A phenylalanine set in a proline-rich loop was the landmark of this site on the target, a G5 domain-containing protein from a Candidatus Moranbacteria bacterium. A tryptophan offered a second aromatic surface, and several basic residues completed the patch.

Target sequence: MTYRIAYHNGKEVNREVLSEEITKEPVNKIIIQGTKVKLGKKHTGLCSWYAYTGTLSAANPWLPKGSYVKVTNKANGKSVIVQINDRGPFVPGRIIDLDKVAFEKIASLGAGVIDVKMEEIIQ

Starting minibinder, 67 residues: MREISEEEFARLVDELLDKGYRARLPLEPYIEKDAKGYKFIFVNKDDKYVILYMYEKNGKTRFAISQ

In silico complex, binder last:
Amino acid sequence: MTYRIAYHNGKEVNREVLSEEITKEPVNKIIIQGTKVKLGKKHTGLCSWYAYTGTLSAANPWLPKGSYVKVTNKANGKSVIVQINDRGPFVPGRIIDLDKVAFEKIASLGAGVIDVKMEEIIQ
Amino acid sequence: MREISEEEFARLVDELLDKGYRARLPLEPYIEKDAKGYKFIFVNKDDKYVILYMYEKNGKTRFAISQ
Repeated sequence: MTYRIAYHNGKEVNREVLSEEITKEPVNKIIIQGTKVKLGKKHTGLCSWYAYTGTLSAANPWLPKGSYVKVTNKANGKSVIVQINDRGPFVPGRIIDLDKVAFEKIASLGAGVIDVKMEEIIQ
Repeated sequence: MREISEEEFARLVDELLDKGYRARLPLEPYIEKDAKGYKFIFVNKDDKYVILYMYEKNGKTRFAISQ
């Protein structure tokens, strides 16, 4: 269930898929207006970053570890897909802490805390 | 409700998720005279509920479970 999403030609989310080429699967569903990849529940809130594994991963207080989410910076529309691999942040209003590598794809580290939309990726 | 530690909150979330509970969305606000935060209502297929709280009081984050 964790990566039945098809990220190809746009991307694949999990590491095994990213080591292949960009082709079919859940990534393709997102690129094709979500017809193959379904976006689930969404939430808005604050997002910060931390230096941890140097991977496309994040901490979230309530989602299953192994879940994939698409995080969109509301100020610029840039997005990144990460896997939840940790609990936290433990600050009301802050819904996700992105690994530094992931945060840099959607904002300058100097921004510190940004407003995001977070969408669960389901298969 | 019973106050719990941050570590116990994180552990309970993982346990509930492993048992098939999922947090009901959108998250419900938890607002009291001197506390503000969220109420996490974890529900399973049998409509059993466990409620966890994460809120700020006097500038500190606190956690609790409904008893």

Every structure and every shift in binding described here came from computation, not measurement.

At the start, the binder surrounded target Phe90 with Glu6, Phe9, Met54 and Phe63, while its Thr61 hydrogen-bonded to the Phe90 backbone. Binder Ala23, Leu25, Leu27 and Phe40 gathered around target Trp62. From the binder's first helix, Asp14 formed salt bridges with target Lys65 and Arg87, and Leu17 rested on target Pro64.

## Design 1: L25F, T61V

With L25F and T61V, predicted binding stayed about where it was. In the binder's loop, Phe25 kept target Trp62 but exchanged Lys41 for His43. On the third strand, Val61 lacked the hydroxyl for the bond to target Phe90 and leaned on Pro92 instead. Gains and losses may have cancelled, and the starting design remained the running best.

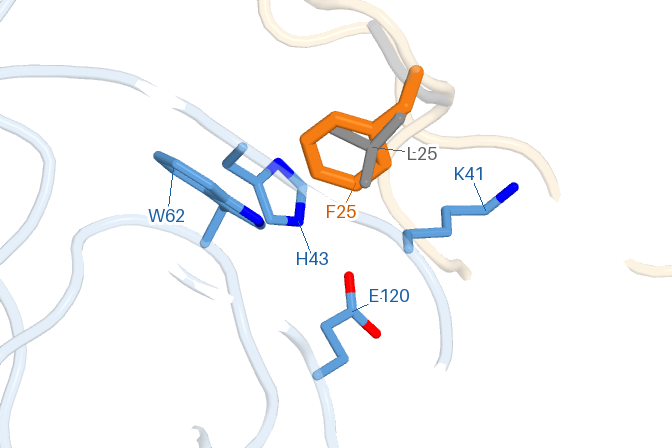
L25F beside target Lys41, His43, Trp62 and Glu120, with the old side chain gray, the new one orange and target residues blue. Throughout, dashed lines are the polar contacts of just the one model drawn; the text follows the consensus of the predictions, so the two can differ.

## Design 2: E6W, Y55G

The variant carrying E6W and Y55G showed a loss in computed affinity. Binder Trp6 lay against target Phe90 as the glutamate had, and position 55 only grazed target Pro92 either way. The contacts explained little, though glycine may have destabilized the binder's second strand.

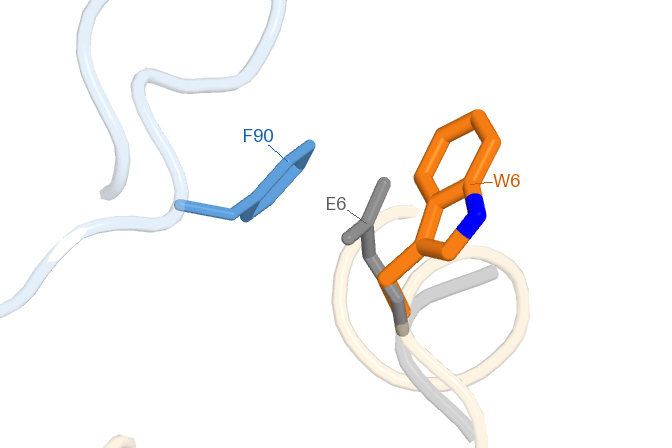
E6W next to target Phe90.

## Design 3: A10M, A23E

Engineered into the running best, A10M and A23E greatly loosened predicted binding. Binder Ala10 had sat against target Arg87 and Ala23 against target Trp62, but the variant could not be placed reliably. Either site may have lacked room for a long side chain, or a carboxylate may have been costly beside the indole.

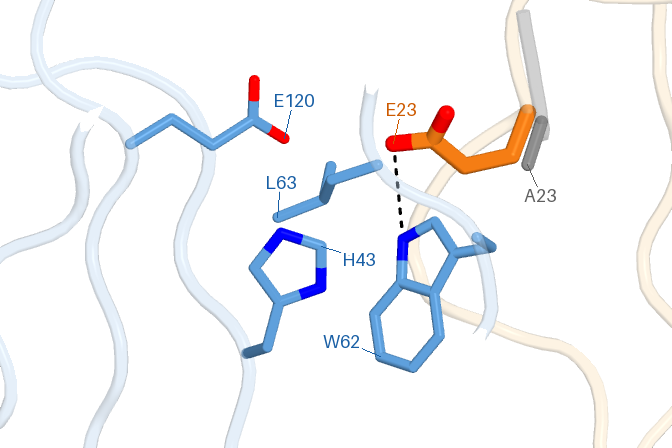
A23E with target His43, Trp62, Leu63 and Glu120.

## Design 4: M54Q, Q67E

The M54Q and Q67E variant looked, in the model, like a far worse binder than the running best. On the binder's second strand, Met54 had spanned target Pro61, Phe90 and Pro92, and glutamine lost Pro61. Since binder residue 67 made no lasting contact in either form, the likelier cause was a polar amide among nonpolar rings.

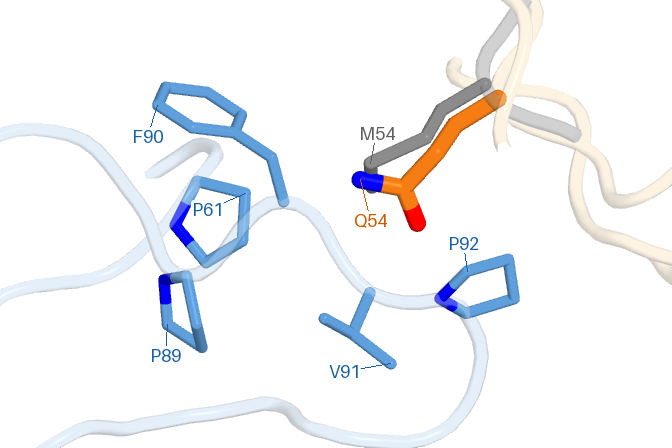
M54Q among target Pro61, Phe90 and Pro92.

## Design 5: D14W, L25A

For D14W with L25A, the prediction was far worse binding, and no dependable pose emerged. Tryptophan removed the charge that had paired with target Lys65 and Arg87, while alanine cut back the side chain that had covered target Lys41 and Trp62. Either loss might have sufficed.

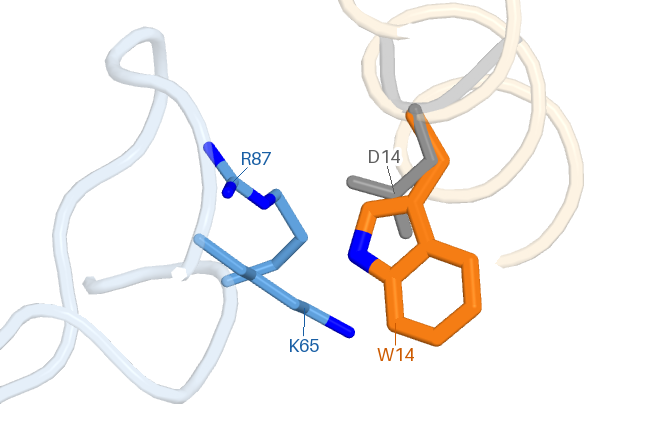
D14W near target Lys65 and Arg87, with the variant laid onto the earlier design's pose.

## Design 6: L17W, F63Y

When it came to L17W and F63Y, modelled binding got much worse. Binder Leu17 had touched target Pro64, and binder Phe63 had met target Phe90. Both replacements were larger, so crowding was plausible, but the variant's position was too uncertain to show it.

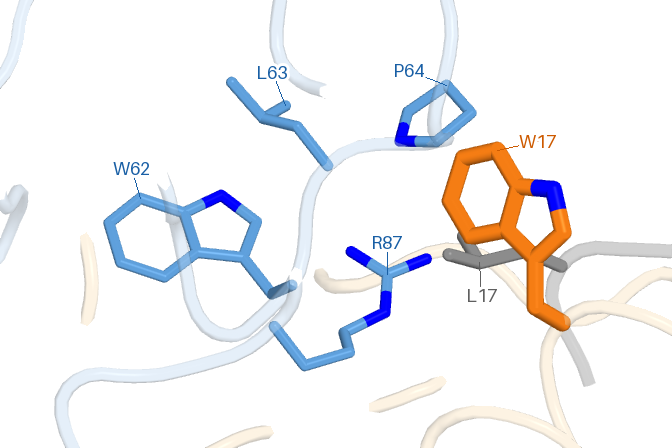
L17W with target Trp62, Leu63, Pro64 and Arg87.

## Design 7: G37W, F63R

Set against the target, the G37W and F63R variant showed a large loss in predicted affinity. Binder Trp37 found no stable partner, and Arg63 hydrogen-bonded to the backbone of target Phe90 in place of the old aromatic packing. That may have been a poor trade, although losing a loop glycine could also have strained the binder.

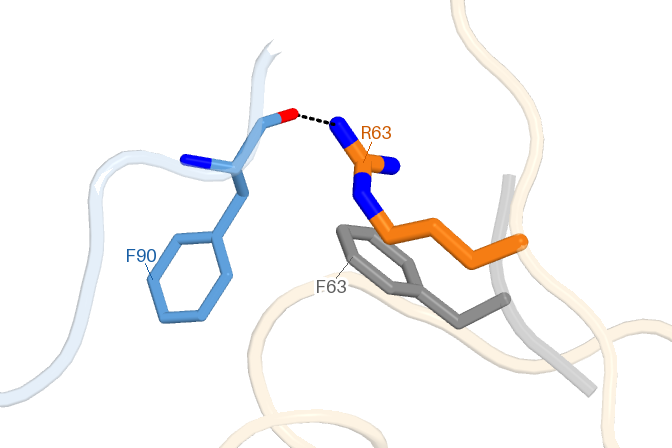
F63R beside target Phe90.

## Design 8: L17E, F40M

Introducing L17E and F40M loosened computed binding. Binder Glu17 kept target Pro64 and added a hydrogen bond to the Lys65 backbone and a salt bridge with Arg87. On the binder's first strand, Met40 still touched target Trp62. These richer contacts did not explain the loss; the cost of desolvating glutamate or removing an aromatic ring may have outweighed them.

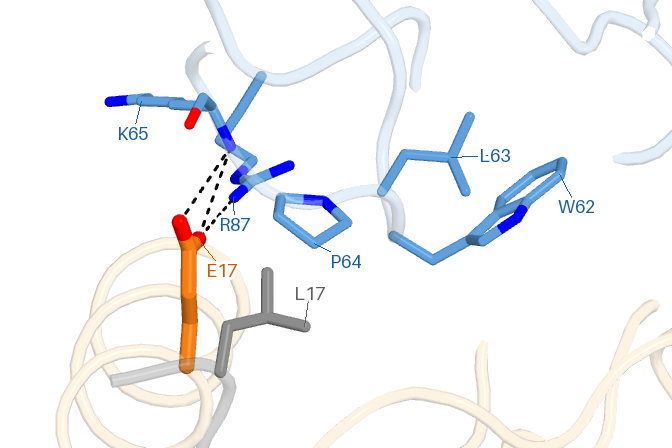
L17E with target Pro64, Lys65 and Arg87.

## Design 9: L27S, F63Y

The L27S and F63Y variant was predicted to bind about as well as the running best and was not kept. Binder Ser27 let go of target His43 and Trp62, while Tyr63 both lay against target Phe90 and bonded to its backbone. Tyrosine was tolerated here, which pointed to Trp17 as the likelier trouble in design 6.

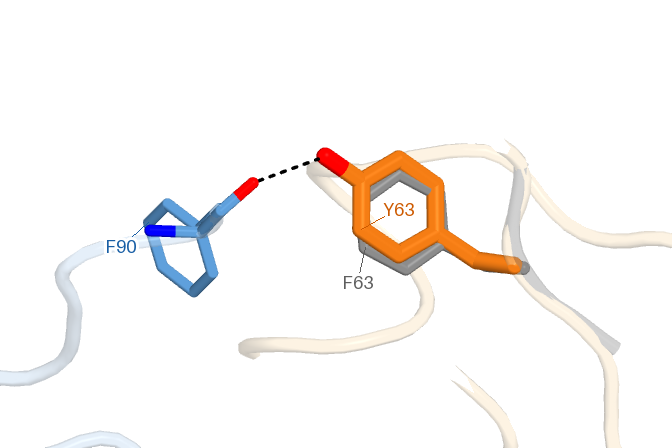
F63Y at target Phe90, with the old binder laid onto the new pose.

## Design 10: L25P, T61L

For L25P with T61L, the computed verdict was weaker binding. Binder Pro25 held target Lys41 but lost Trp62, and binder Leu61 traded the backbone hydrogen bond for nonpolar contact with target Phe90 and Pro92. Design 1 had lost that bond without a net penalty, so a loop constrained by proline, or the bulk of leucine, seemed the better explanation.

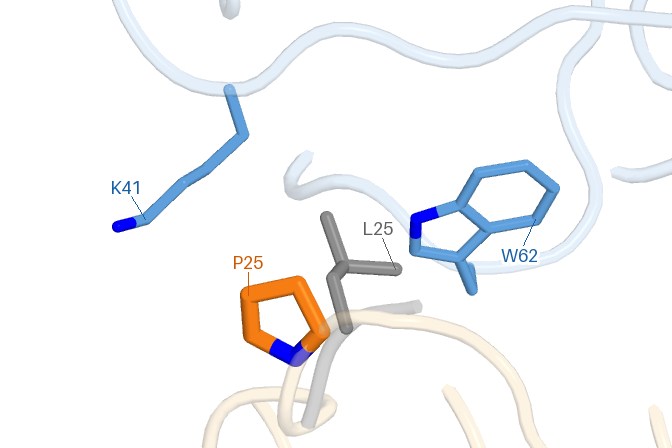
L25P beside target Lys41 and Trp62.

## Design 11: L17H, M54Q

With L17H and M54Q, predicted binding got worse. Binder His17 kept target Pro64, reached Leu63 and hydrogen-bonded to the Trp62 backbone, but binder Gln54 lost both target prolines, keeping only Phe90. The drop was milder than in design 4, hinting that histidine offset some of the cost.

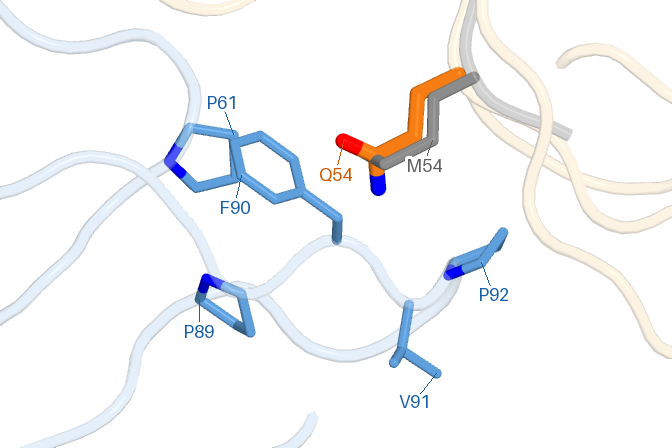
M54Q facing target Pro61 and the loop from Pro89 to Pro92.

## Design 12: E6R, L17H

The variant with E6R and L17H showed a gain in predicted affinity and became the running best. Binder Arg6 stayed on target Phe90, and His17 again bonded to the target's Trp62 backbone while touching Leu63 and Pro64. Binder Met54 slipped off target Pro61. A compact ring able both to pack and to hydrogen-bond plausibly suited this target loop, though arginine's share could not be separated.

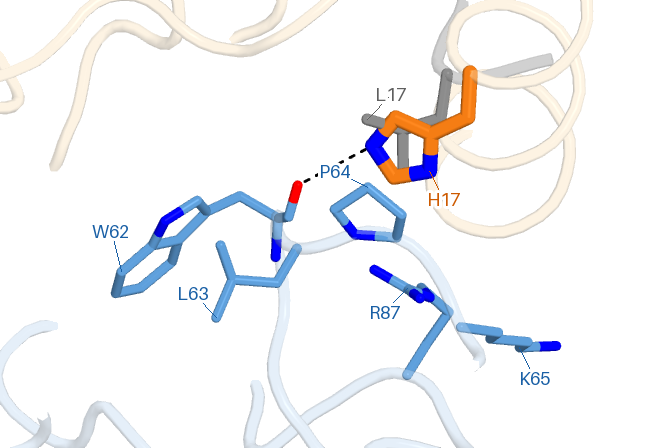
L17H against target Trp62, Leu63 and Pro64.

## Design 13: R6V, F42L

Built into the new running best, R6V and F42L weakened modelled binding. Binder Val6 still met target Phe90, and Leu42 lost only a glancing touch on target Trp62. Such small differences left the result unexplained, though valine is a poorer helix former and Phe42 may have supported the binder's core.

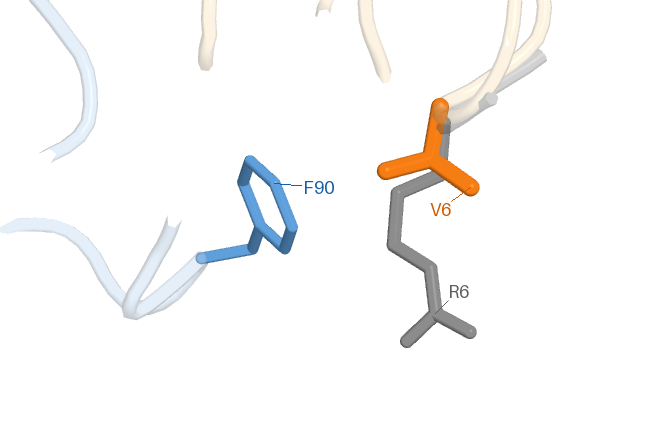
R6V next to target Phe90.

## Design 14: L25F, K48E

The L25F and K48E variant looked like a better binder in the prediction, and both edits were carried forward. Binder Leu25 had by now settled on target Lys41 and His43; phenylalanine added Lys42, covering more of that strand. Binder residue 48 stayed off the interface, though its charge reversal might have suited the basic site. L25F had brought no net gain alongside T61V, so any benefit seemed to depend on context.

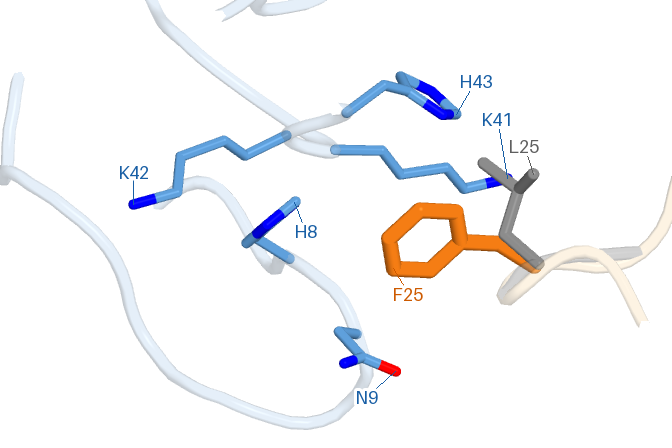
L25F along target Lys41, Lys42 and His43, with the old binder laid onto the new pose.

## Design 15: R6A, M54I

For R6A with M54I, the call was far worse predicted binding. Both new side chains still touched target Phe90, but binder Thr61 lost its bond to that residue's backbone. Branched isoleucine may have fitted less well than flexible methionine, or alanine may have left the ring less covered.

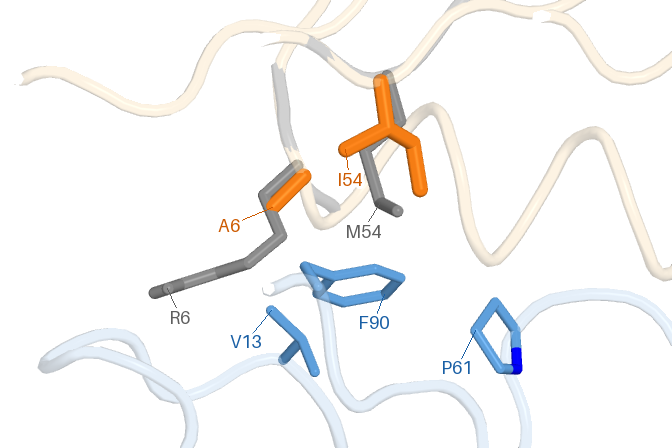
M54I and R6A with target Val13, Pro61 and Phe90, the old binder laid onto the new pose.

## Design 16: A10V, D47G

When it came to A10V and D47G, computed binding got better, and both joined the running best. Binder Val10 kept target Arg87 and now reached Phe90. Binder Tyr38 gained a bond to the backbone of target Gly93, Met54 regained target Pro61 and Glu56 met target Pro92, although binder Val13 left target Trp62. Valine may have filled a small gap, but Gly47, away from the interface, could have helped indirectly.

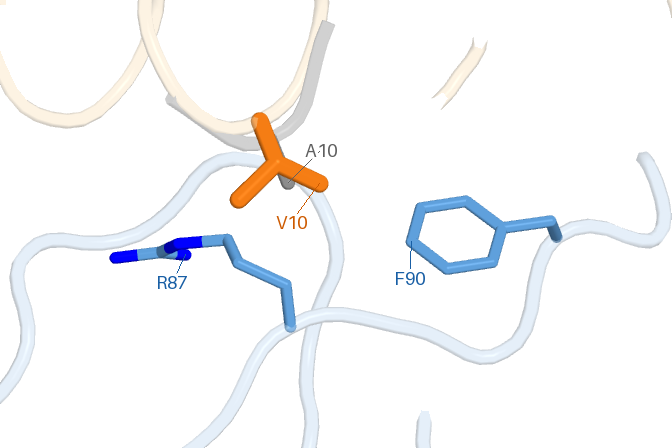
A10V with target Arg87 and Phe90.

## Design 17: V10E, M54Q

The V10E and M54Q variant showed a large loss in modelled affinity. Binder Glu10 retained target Arg87 and Phe90 without forming a salt bridge. Binder Gln54 again shed both target prolines, and Tyr38 lost its hold on target Pro92 and Gly93. Gln54 had now fared badly with three different partner edits, strengthening the inference that this pocket disfavored an amide.

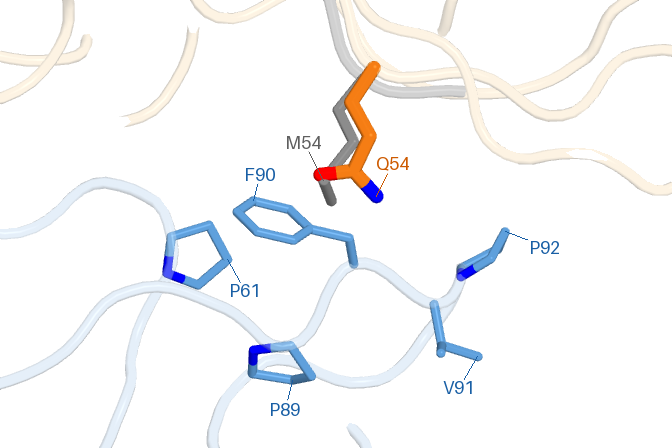
M54Q amid target Pro61, Phe90, Val91 and Pro92.

## Design 18: F25M, Y55V

Engineered into the running best, F25M and Y55V loosened predicted binding. Binder Met25 kept target Lys41 and His43 but swapped Lys42 for Trp62, while Val55 only brushed target Pro92, as tyrosine had. A flat ring may have suited the target strand better. Yet both designs that replaced binder Tyr55 lost ground, so it may have mattered to the fold.

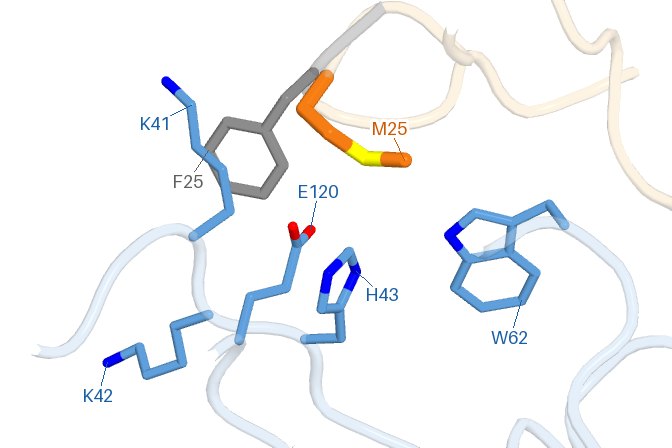
F25M with target Lys41, Lys42, His43 and Trp62.

## The overall best

Design 16 finished on top, with far better predicted binding than the start and a confidently modelled interface. It carried E6R, A10V, L17H, L25F, D47G and K48E.

Final sequence: MREISREEFVRLVDELHDKGYRARFPLEPYIEKDAKGYKFIFVNKDGEYVILYMYEKNGKTRFAISQ

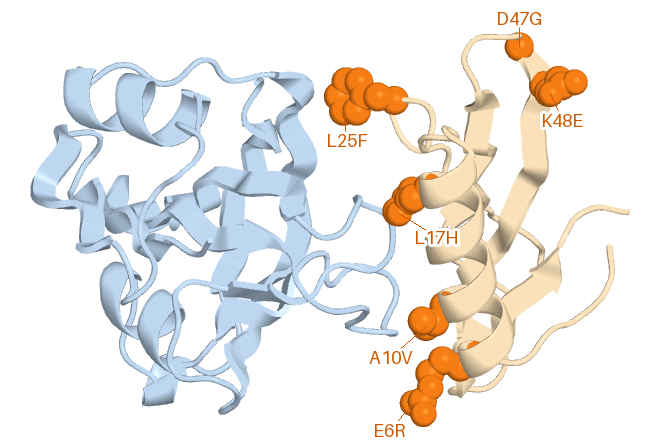
The final complex, with the target pale blue, the binder pale orange and side chains that differ from the start as orange spheres.

## What the target wanted

The predictions favored a largely nonpolar enclosure for target Phe90, built from binder Phe9, a compact Val10, a flexible Met54 and an aromatic ring at 63, with the long Arg6 alongside. Binder Thr61 and Tyr38 fastened that target loop through hydrogen bonds to its backbone.

Around target Trp62, they favored binder Ala23, Leu27 and Phe40 for packing, with histidine at 17 to bond to the backbone. The best design also kept an acid at binder position 14 for target Lys65 and Arg87, and laid Phe25 along the target strand from Lys41 to His43.

Predicted binding suffered in designs that put glutamine or isoleucine at binder position 54, arginine at 63, tryptophan or glutamate at 17, or long side chains at 10 and 23, and in those that replaced Asp14 or Tyr55. Because every edit came paired with another, each of these preferences remained an inference.